Fitting a nanobody to a Brevundimonas DUF6624 protein

The surface this nanobody covers is a broad stretch of helices and loops, where exposed aromatic rings lie among glutamines, histidines and arginines. It belongs to a DUF6624 domain-containing protein from Brevundimonas.

Target sequence: MYRLDQMGRQAMQKVDLSILPPDQEQAANKAMWQAQEDVDEANLNALLAMLPPEGWFLKSRYGEGPSQTAFLIIQHSNLEQWRRFVPVLEPLVATGEVDGAQFGLMYDRLAVNEGRPQRYGTQVTCKKGRWVIDYDNLEDPANADHRRAEAGFPHTLAQYEARFASWPTCREN

Starting nanobody: QVQLQESGGGLVQAGGSLRLSCAASGSFYFIDELTWYRQAPGKQREWVATMLDIFMKIYASSVEGRFTLSRDNAKNTVYLQMNSLKPEDTAVYYCNLFTFRGEYWGQGTQVTVSS

The two are predicted to dock like this:
Amino acid sequence: MYRLDQMGRQAMQKVDLSILPPDQEQAANKAMWQAQEDVDEANLNALLAMLPPEGWFLKSRYGEGPSQTAFLIIQHSNLEQWRRFVPVLEPLVATGEVDGAQFGLMYDRLAVNEGRPQRYGTQVTCKKGRWVIDYDNLEDPANADHRRAEAGFPHTLAQYEARFASWPTCREN
Amino acid sequence: QVQLQESGGGLVQAGGSLRLSCAASGSFYFIDELTWYRQAPGKQREWVATMLDIFMKIYASSVEGRFTLSRDNAKNTVYLQMNSLKPEDTAVYYCNLFTFRGEYWGQGTQVTVSS
Repeated sequence: MYRLDQMGRQAMQKVDLSILPPDQEQAANKAMWQAQEDVDEANLNALLAMLPPEGWFLKSRYGEGPSQTAFLIIQHSNLEQWRRFVPVLEPLVATGEVDGAQFGLMYDRLAVNEGRPQRYGTQVTCKKGRWVIDYDNLEDPANADHRRAEAGFPHTLAQYEARFASWPTCREN
Repeated sequence: QVQLQESGGGLVQAGGSLRLSCAASGSFYFIDELTWYRQAPGKQREWVATMLDIFMKIYASSVEGRFTLSRDNAKNTVYLQMNSLKPEDTAVYYCNLFTFRGEYWGQGTQVTVSS
């Protein structure tokens, strides 16, 4: 895993694009970023091929660094992987192998993408031209701040919502 | 414990391009909401763009179509590709990281666009 991450970065570091005309530099930058995304996909495939028999890279067995790296690769991957690993990771929160607030982000990402209510209100959406947390699609909204605090989120929903109060109007999908 | 370092600023002629980087280091392991702000001399800090989640990128209308966010998951780094730069884009650019553990700011990187 670590070596595959380094390959993409080393390729980017070896190319000095500043000597090109601006339009060629822009096209070259786009191509280099596509190559970096291909390395990220390779990292996902390597992670999946290396999964331990217990189904996860436990922090207590592999250390915080490797376990956190595995989590981030899955978190930033795709719906198929979230569907697969949310059930695997959920019981690991109680044992301390996975951070509760961090897990909550992945859980809500999956829930929204499956059309189910969020549990922690971590995913912003566009309704009526505004960036909001959709309380109609949030589990038990009256107790959401309690669930967030128990999971380790440092802010209430209202405090989180204040961040996007000044964002420009948005278009519903 | 989390430090953000912006880089990639500089002097460029109007119409040119720059790529800013915001790299997170320290005990931080996760970037899920990263925002670029800018501040020109004598003006208030202005929101530029936010990367929220892996698939949501939101831009101020003044930069939409010219600026592009991207990320490198392995490097814990978010990039702002700034194309078709204008003199009014001249500012100190700051990255802001909002996480489940707190909010963090970088020191800023100067972008200067000459006529």

All structures and binding changes here come from computation, not measurement. Residues are numbered sequentially along each chain, without an antibody scheme. Each step makes replacements in the CDRs, the binding loops, of the best design so far, called the parent.

Step 1 is I54S+F55D, in CDR2. The binder's Ile54 rests against target His76 and Trp82, and its Phe55 against target Trp82 and Arg109. Is the predicted binding stronger, weaker or unchanged?

Result: Stronger, and this becomes the parent. Ser54 only grazes target Arg109 and Gln123, and Asp55 has no lasting partner. The binder shifts, however, and its Glu33 and Thr35 gain hydrogen bonds to target Tyr160 and Arg163, respectively. Shedding two hydrophobic side chains may let CDR1 settle more favorably.

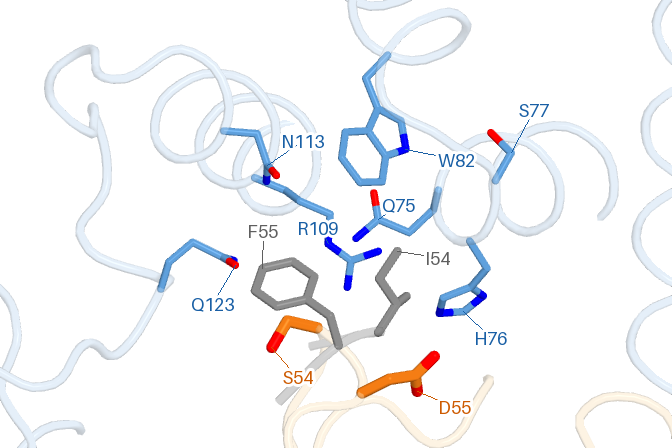
I54S+F55D, with old side chains in gray, new ones in orange, and target residues including His76, Trp82, Arg109 and Gln123 in blue. These views use one predicted model apiece and draw its polar contacts as dashes; the discussion ignores those that don't recur across predictions.

Step 2 is T35D+G102F. In CDR1, Thr35 hydrogen-bonds to target Arg163, while Gly102 in CDR3 brushes target Pro154 and His155. Does the pair strengthen binding?

Result: No, predicted binding weakens, so the parent stays. Asp35 forms a salt bridge with Arg163, but Phe102 finds no stable contact, and the repositioned binder loses the bond from its Glu33 to target Tyr160. The new charge pair apparently cannot offset the disturbance around it.

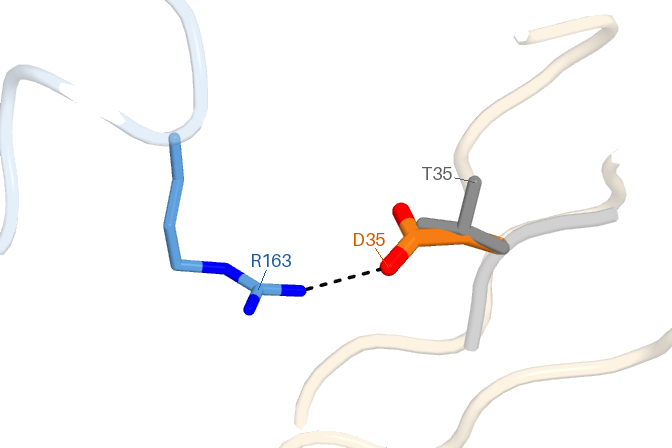
T35D beside target Arg163.

Step 3 is F30D+I58P. Phe30 in CDR1 lies against target Leu72, and Ile58 in CDR2 against target Trp131 and Trp167. True or false: variant and parent are expected to bind about equally?

Result: True, and the parent is kept. Both new residues retain those partners, although the binder moves and loses some contacts elsewhere. This suggests that an aromatic ring is not essential at binder position 30.

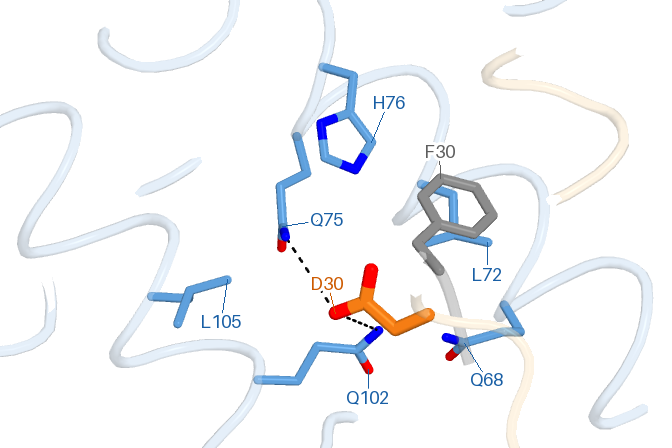
F30D near target Leu72, Gln75 and Gln102, with the old binder overlaid on the new pose.

Step 4 is M56A+I58A+F98I. In CDR2, Met56 touches target Trp131, and Ile58 touches both Trp131 and Trp167. Phe98 in CDR3 sits against target His155, Tyr160 and Arg163. Does binding rise?

Result: No, it is predicted to fall, and the variant is dropped. In a shifted pose, Ala56 reaches target Tyr2, Val124 and Trp167, and Ala58 keeps Trp167, but neither covers Trp131. Ile98 makes no consistent contact. Leaving either aromatic patch less covered could explain the loss.

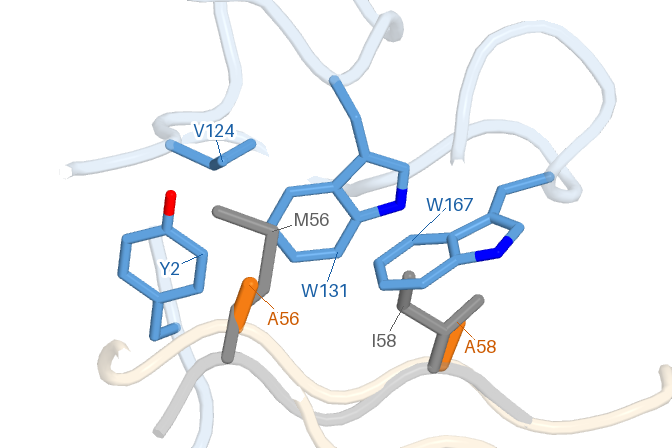
M56A+I58A with target Tyr2, Val124, Trp131 and Trp167, the old binder superimposed on the new pose.

Step 5 is D32H+F98L+F100S. Asp32 in CDR1 just reaches target Leu105. In CDR3, Phe98 meets target His155, Tyr160 and Arg163, and Phe100 meets target Asp99, Ala101 and Gln102. Is this a stronger binder, a weaker one, or no different?

Result: A stronger binder by prediction, and the new parent. His32 nestles against target Leu105, Thr122 and Tyr160, hydrogen-bonding to Tyr160 and the Thr122 backbone. Leu98 keeps target Tyr160 and Arg163, and Ser100 keeps Ala101 and Gln102. Histidine's compact ring can both donate and accept hydrogen bonds, which plausibly suits this site, though the gain belongs to all three replacements together.

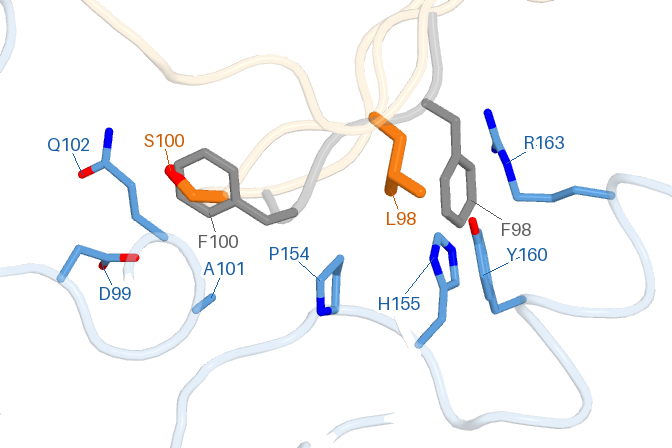
F98L+F100S among target Ala101, Gln102, His155, Tyr160 and Arg163.

Step 6 is F30W+H32Y+I58Y. The binder's Phe30 now contacts target Leu72, Gln75, Gln102 and Leu105. Its His32 bonds to target Thr122 and Tyr160, and its Ile58 lies on target Trp131, Trp167 and Pro168. Do these replacements tighten binding?

Result: No, modelled binding is far weaker, and the parent stands. Trp30 keeps only target Leu72 and Gln102, and Tyr58 only the tryptophans. Tyr32 touches target Leu105 and Phe153 without histidine's hydrogen bonds. The larger rings probably push the binder out of register, since its Asp53 also loses hydrogen bonds to target Arg109 and Gln123.

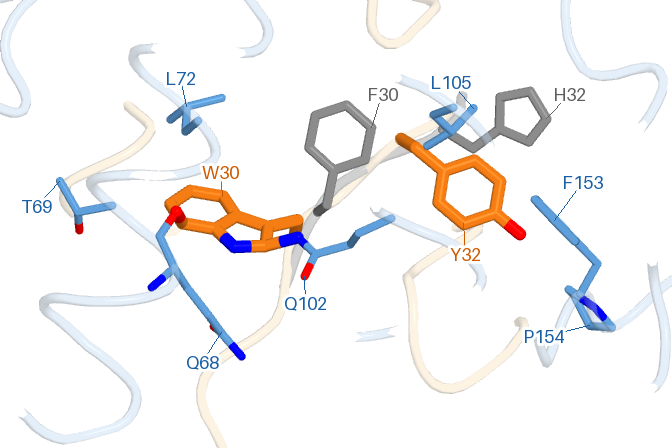
F30W+H32Y with target Leu72, Gln102, Leu105 and Phe153.

Step 7 is F30S+D53M. The binder's Phe30 lies among target Leu72, Gln75, Gln102 and Leu105. Asp53 in CDR2 makes a salt bridge and a backbone hydrogen bond with target Arg109, and also bonds to Gln123. The claim is that variant and parent bind about equally. Does it hold?

Result: No, the variant is predicted to bind better and becomes the parent. Ser30 hydrogen-bonds to target Gln75 and Gln102. Met53 gives up the salt bridge but keeps the backbone bond, and stretches along target Gln75, Leu105 and Gln123. The two may be complementary, with a small hydroxyl satisfying the glutamines while methionine takes over the covering of Leu105.

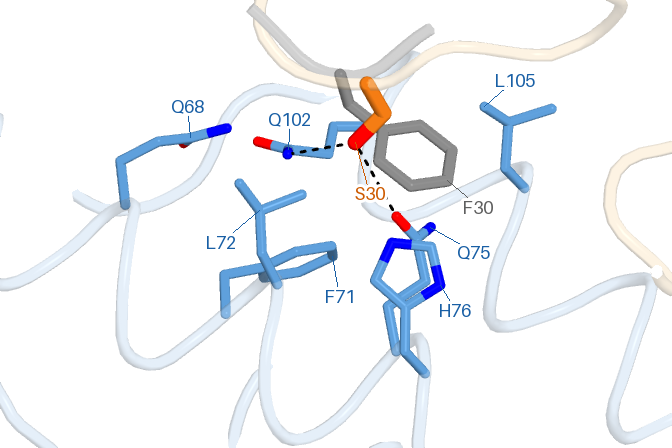
F30S with target Leu72, Gln75, Gln102 and Leu105.

Step 8 is L98F+R101K+E103D, all in CDR3. Leu98 touches target Tyr160 and Arg163, and Arg101 skims target Glu64. Glu103 hydrogen-bonds to target His155 and forms a salt bridge with Arg163. Does binding go up?

Result: No, computed binding goes down, leaving the parent in place. Phe98 adds contact with target His155, but Lys101 only brushes target Pro154, and Asp103 scarcely reaches His155 or Arg163. Aspartate has glutamate's charge but is one carbon shorter, which likely matters here.

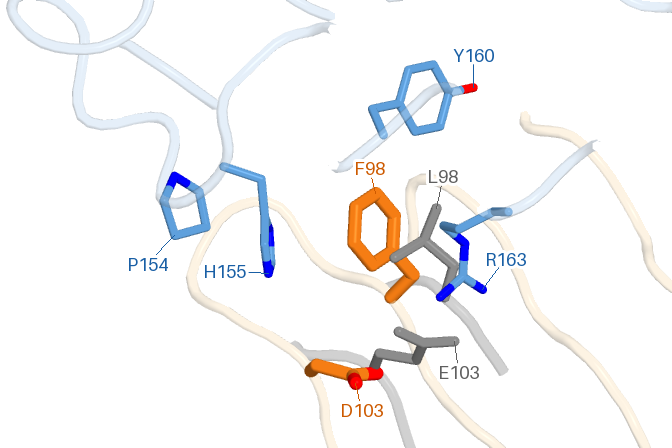
L98F+E103D beside target Pro154, His155, Tyr160 and Arg163.

Step 9 is H32E+M53D. The binder's His32 links target Thr122 and Tyr160, while its Met53 covers target Gln75, Leu105 and Gln123. Where does this variant belong: stronger, weaker or unchanged?

Result: Weaker in the prediction, so it is set aside. Glu32 touches target Leu105 and Phe153 but lacks histidine's bonds. Asp53 hydrogen-bonds to target Gln75 and Gln123, while the binder's Ser30 loses Gln75 and its Glu33 loses target Tyr160. The new polar contacts seem a poor trade for the CDR1 network.

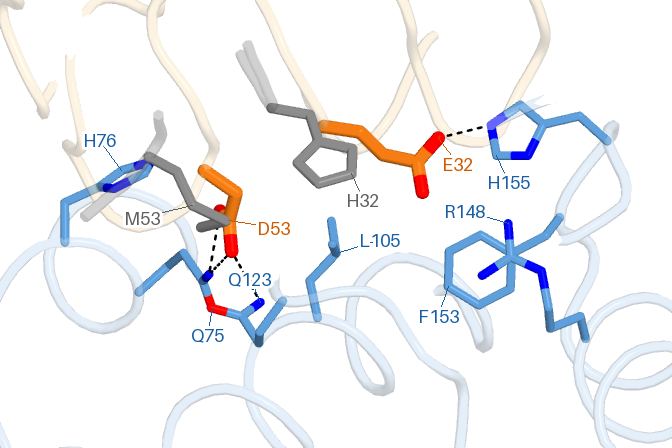
H32E+M53D with target Gln75, Leu105, Gln123 and Phe153.

Step 10 is M53D+L98F+E103D. The parent's Met53 lies along target Gln75, Leu105 and Gln123. Its Leu98 and Glu103 share target Arg163 and touch Tyr160 and His155, respectively. Does this combination strengthen binding?

Result: No, binding is expected to weaken, and the parent remains. Asp53 bonds to target Arg109 and Gln123 but loses methionine's packing. Phe98 again adds target His155, which Asp103 hardly reaches. Lost packing and the lost salt bridge to Arg163 are both plausible causes.

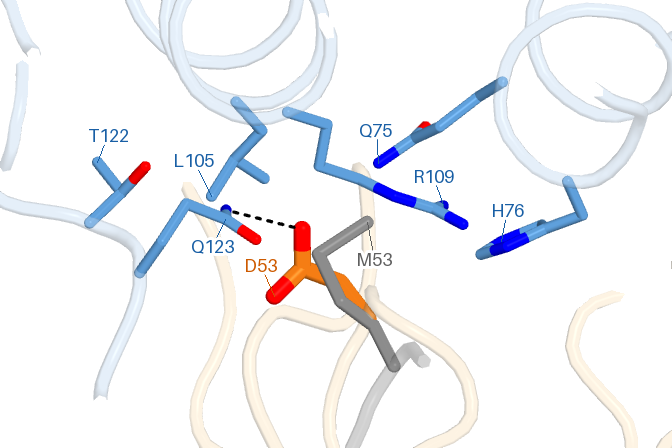
M53D near target Gln75, Leu105, Arg109 and Gln123.

Step 11 is E33I+L52Y. Glu33 in CDR1 hydrogen-bonds to target Tyr160 and pairs with the charge of Arg163. Leu52 in CDR2 rests on target Trp167. True or false: binding stays about the same?

Result: False, the variant is predicted to bind far worse and is discarded. Tyr52 keeps Trp167 and gains hydrogen bonds to the target backbone at Thr122, Gln123 and Val124. Ile33 still touches Tyr160 but can make neither polar interaction, and the binder's Ser30 and Thr35 lose hydrogen bonds too. Those losses probably outweigh what tyrosine adds, though its bulk may contribute to them.

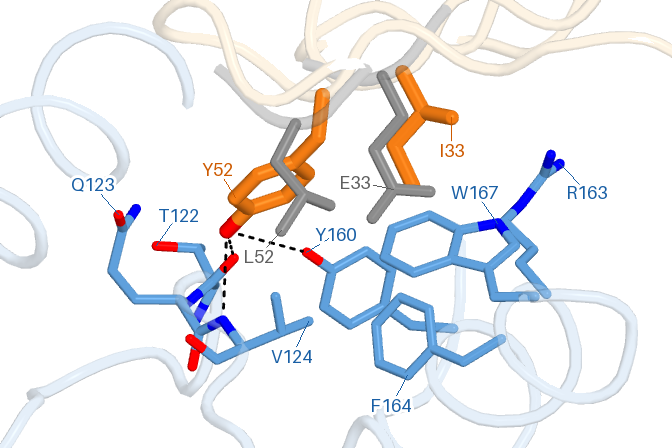
E33I+L52Y with target Thr122, Gln123, Val124, Tyr160, Arg163 and Trp167.

Step 12 is M53D+L98F. The binder's Met53 again starts on target Gln75, Leu105 and Gln123, and its Leu98 on target Tyr160 and Arg163. With its Glu103 left alone, does binding rise?

Result: No, modelled binding falls, and the parent is retained. Asp53 trades packing for hydrogen bonding, with target His76, Arg109 and Gln123 as partners, and Phe98 adds target His155. The binder shifts, breaking bonds from its Ser30 and Thr35 to target Gln75 and Arg163. This pair is therefore unfavorable even without E103D, though its members' effects cannot be separated.

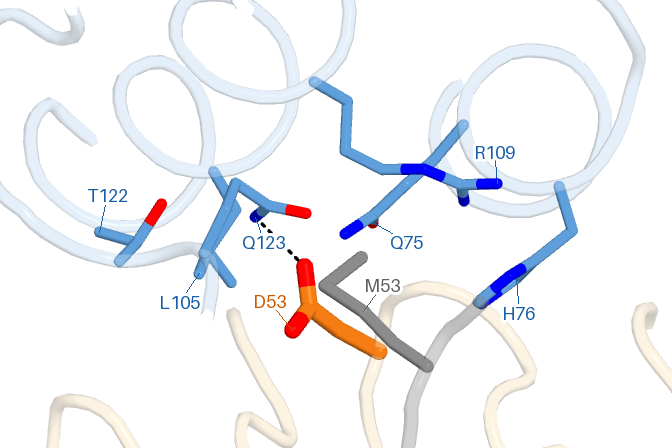
M53D with target Gln75, His76, Arg109 and Gln123.

Step 13 is S30I+T50S. The binder's Ser30 bonds to target Gln75 and Gln102, and Thr50 in CDR2 touches target Trp167. Should we expect stronger binding, weaker binding or no change?

Result: Much weaker predicted binding, so neither replacement is kept. Ser50 still touches Trp167. Ile30 contacts target Phe71, Leu72, Gln75, Gln102 and Leu105, but has no hydroxyl for the glutamines. The binder's Glu33 and Thr35 also lose hydrogen bonds, suggesting a disturbance that spreads along CDR1.

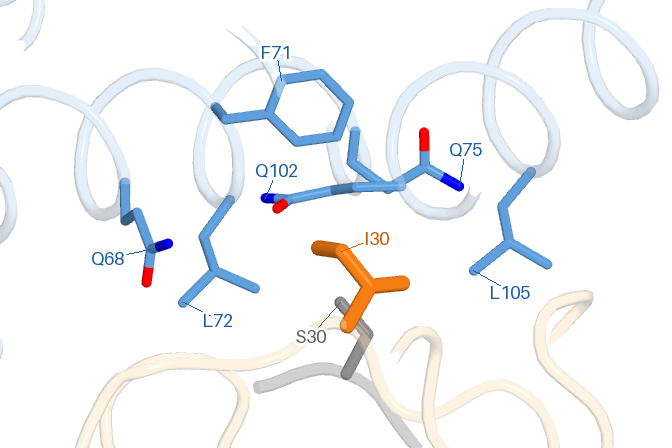
S30I among target Phe71, Leu72, Gln75, Gln102 and Leu105.

Step 14 is E33N+M56V. The binder's Glu33 engages target Tyr160 and Arg163, and its Met56 leans on target Trp131. Does this pair improve binding?

Result: No, computed binding is weaker, and the parent carries on. Val56 keeps Trp131, and Asn33 hydrogen-bonds to both Tyr160 and Arg163. The salt bridge is gone, however, as is the bond from the binder's Thr35 to Arg163. A neutral amide may be an inadequate substitute for glutamate beside this arginine.

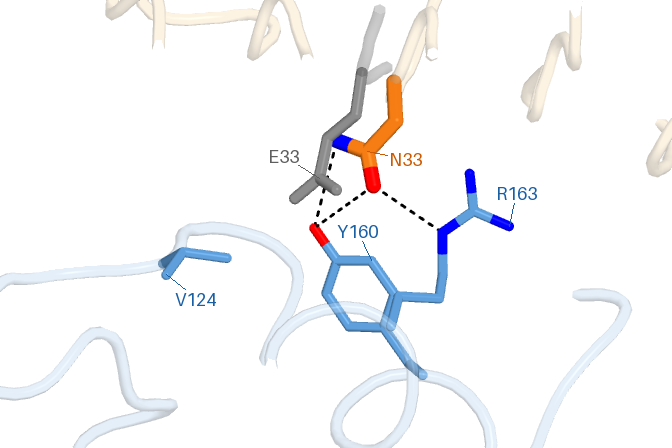
E33N beside target Val124, Tyr160 and Arg163.

Step 15 is S30T+H32M+E103N. The parent's Ser30 bonds to target Gln75 and Gln102, its His32 to target Thr122 and Tyr160, and its Glu103 engages target His155 and Arg163. Is it true that variant and parent bind about equally?

Result: No, predicted binding is far worse, and the parent stays. Thr30 keeps the Gln102 bond but not the one to Gln75. Met32 occupies histidine's site without its hydrogen bonds, and Asn103 only grazes His155 and Arg163. Weakening three polar anchors together likely accounts for the size of the drop.

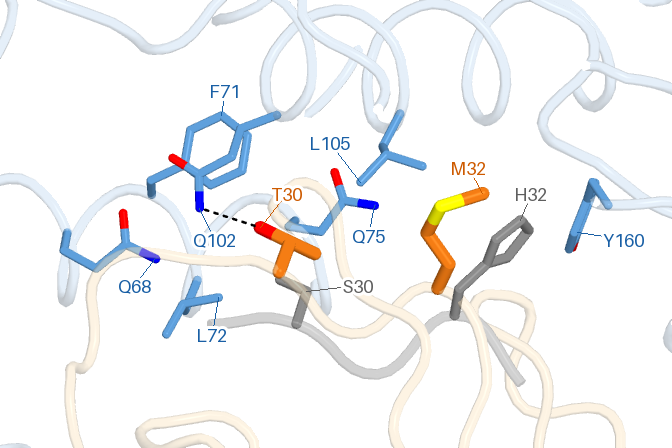
S30T+H32M with target Leu72, Gln75, Gln102, Leu105 and Tyr160.

The best design is the one from step 7, carrying F30S+D32H+D53M+I54S+F55D+F98L+F100S. It is predicted to bind far better than the start, and its interface is modelled with confidence.

Final sequence: QVQLQESGGGLVQAGGSLRLSCAASGSFYSIHELTWYRQAPGKQREWVATMLMSDMKIYASSVEGRFTLSRDNAKNTVYLQMNSLKPEDTAVYYCNLLTSRGEYWGQGTQVTVSS

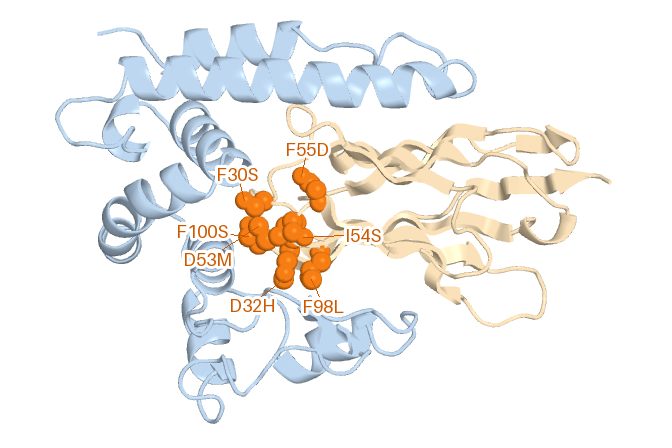
The whole final complex, with the target pale blue, the binder pale orange, and side chains that differ from the start as orange spheres.

What does this target want? Because replacements came in groups, preferences at single positions are inferences. The predictions favor a precise polar CDR1, with a small serine at 30 for target Gln75 and Gln102, and histidine at 32 between target Thr122 and Tyr160. Around target Arg163, they favor long acidic side chains at binder positions 33 and 103, supported by hydrogen bonds from Thr35 and Asn96.

For packing, they favor a flexible methionine at binder position 53 and leucine at 98, while 54, 55 and 100 can be small and polar. The binder's Trp47, Thr50, Leu52, Met56 and Ile58 cover the patch around target Trp131 and Trp167, and its framework adds contacts with target Glu25, Trp33 and His76. The predictions argue against bulky hydrophobic residues at 30, giving up histidine at 32, neutralizing Glu33, shortening Glu103, returning to aspartate at 53, or uncovering target Trp131, even when the change brings new contacts elsewhere.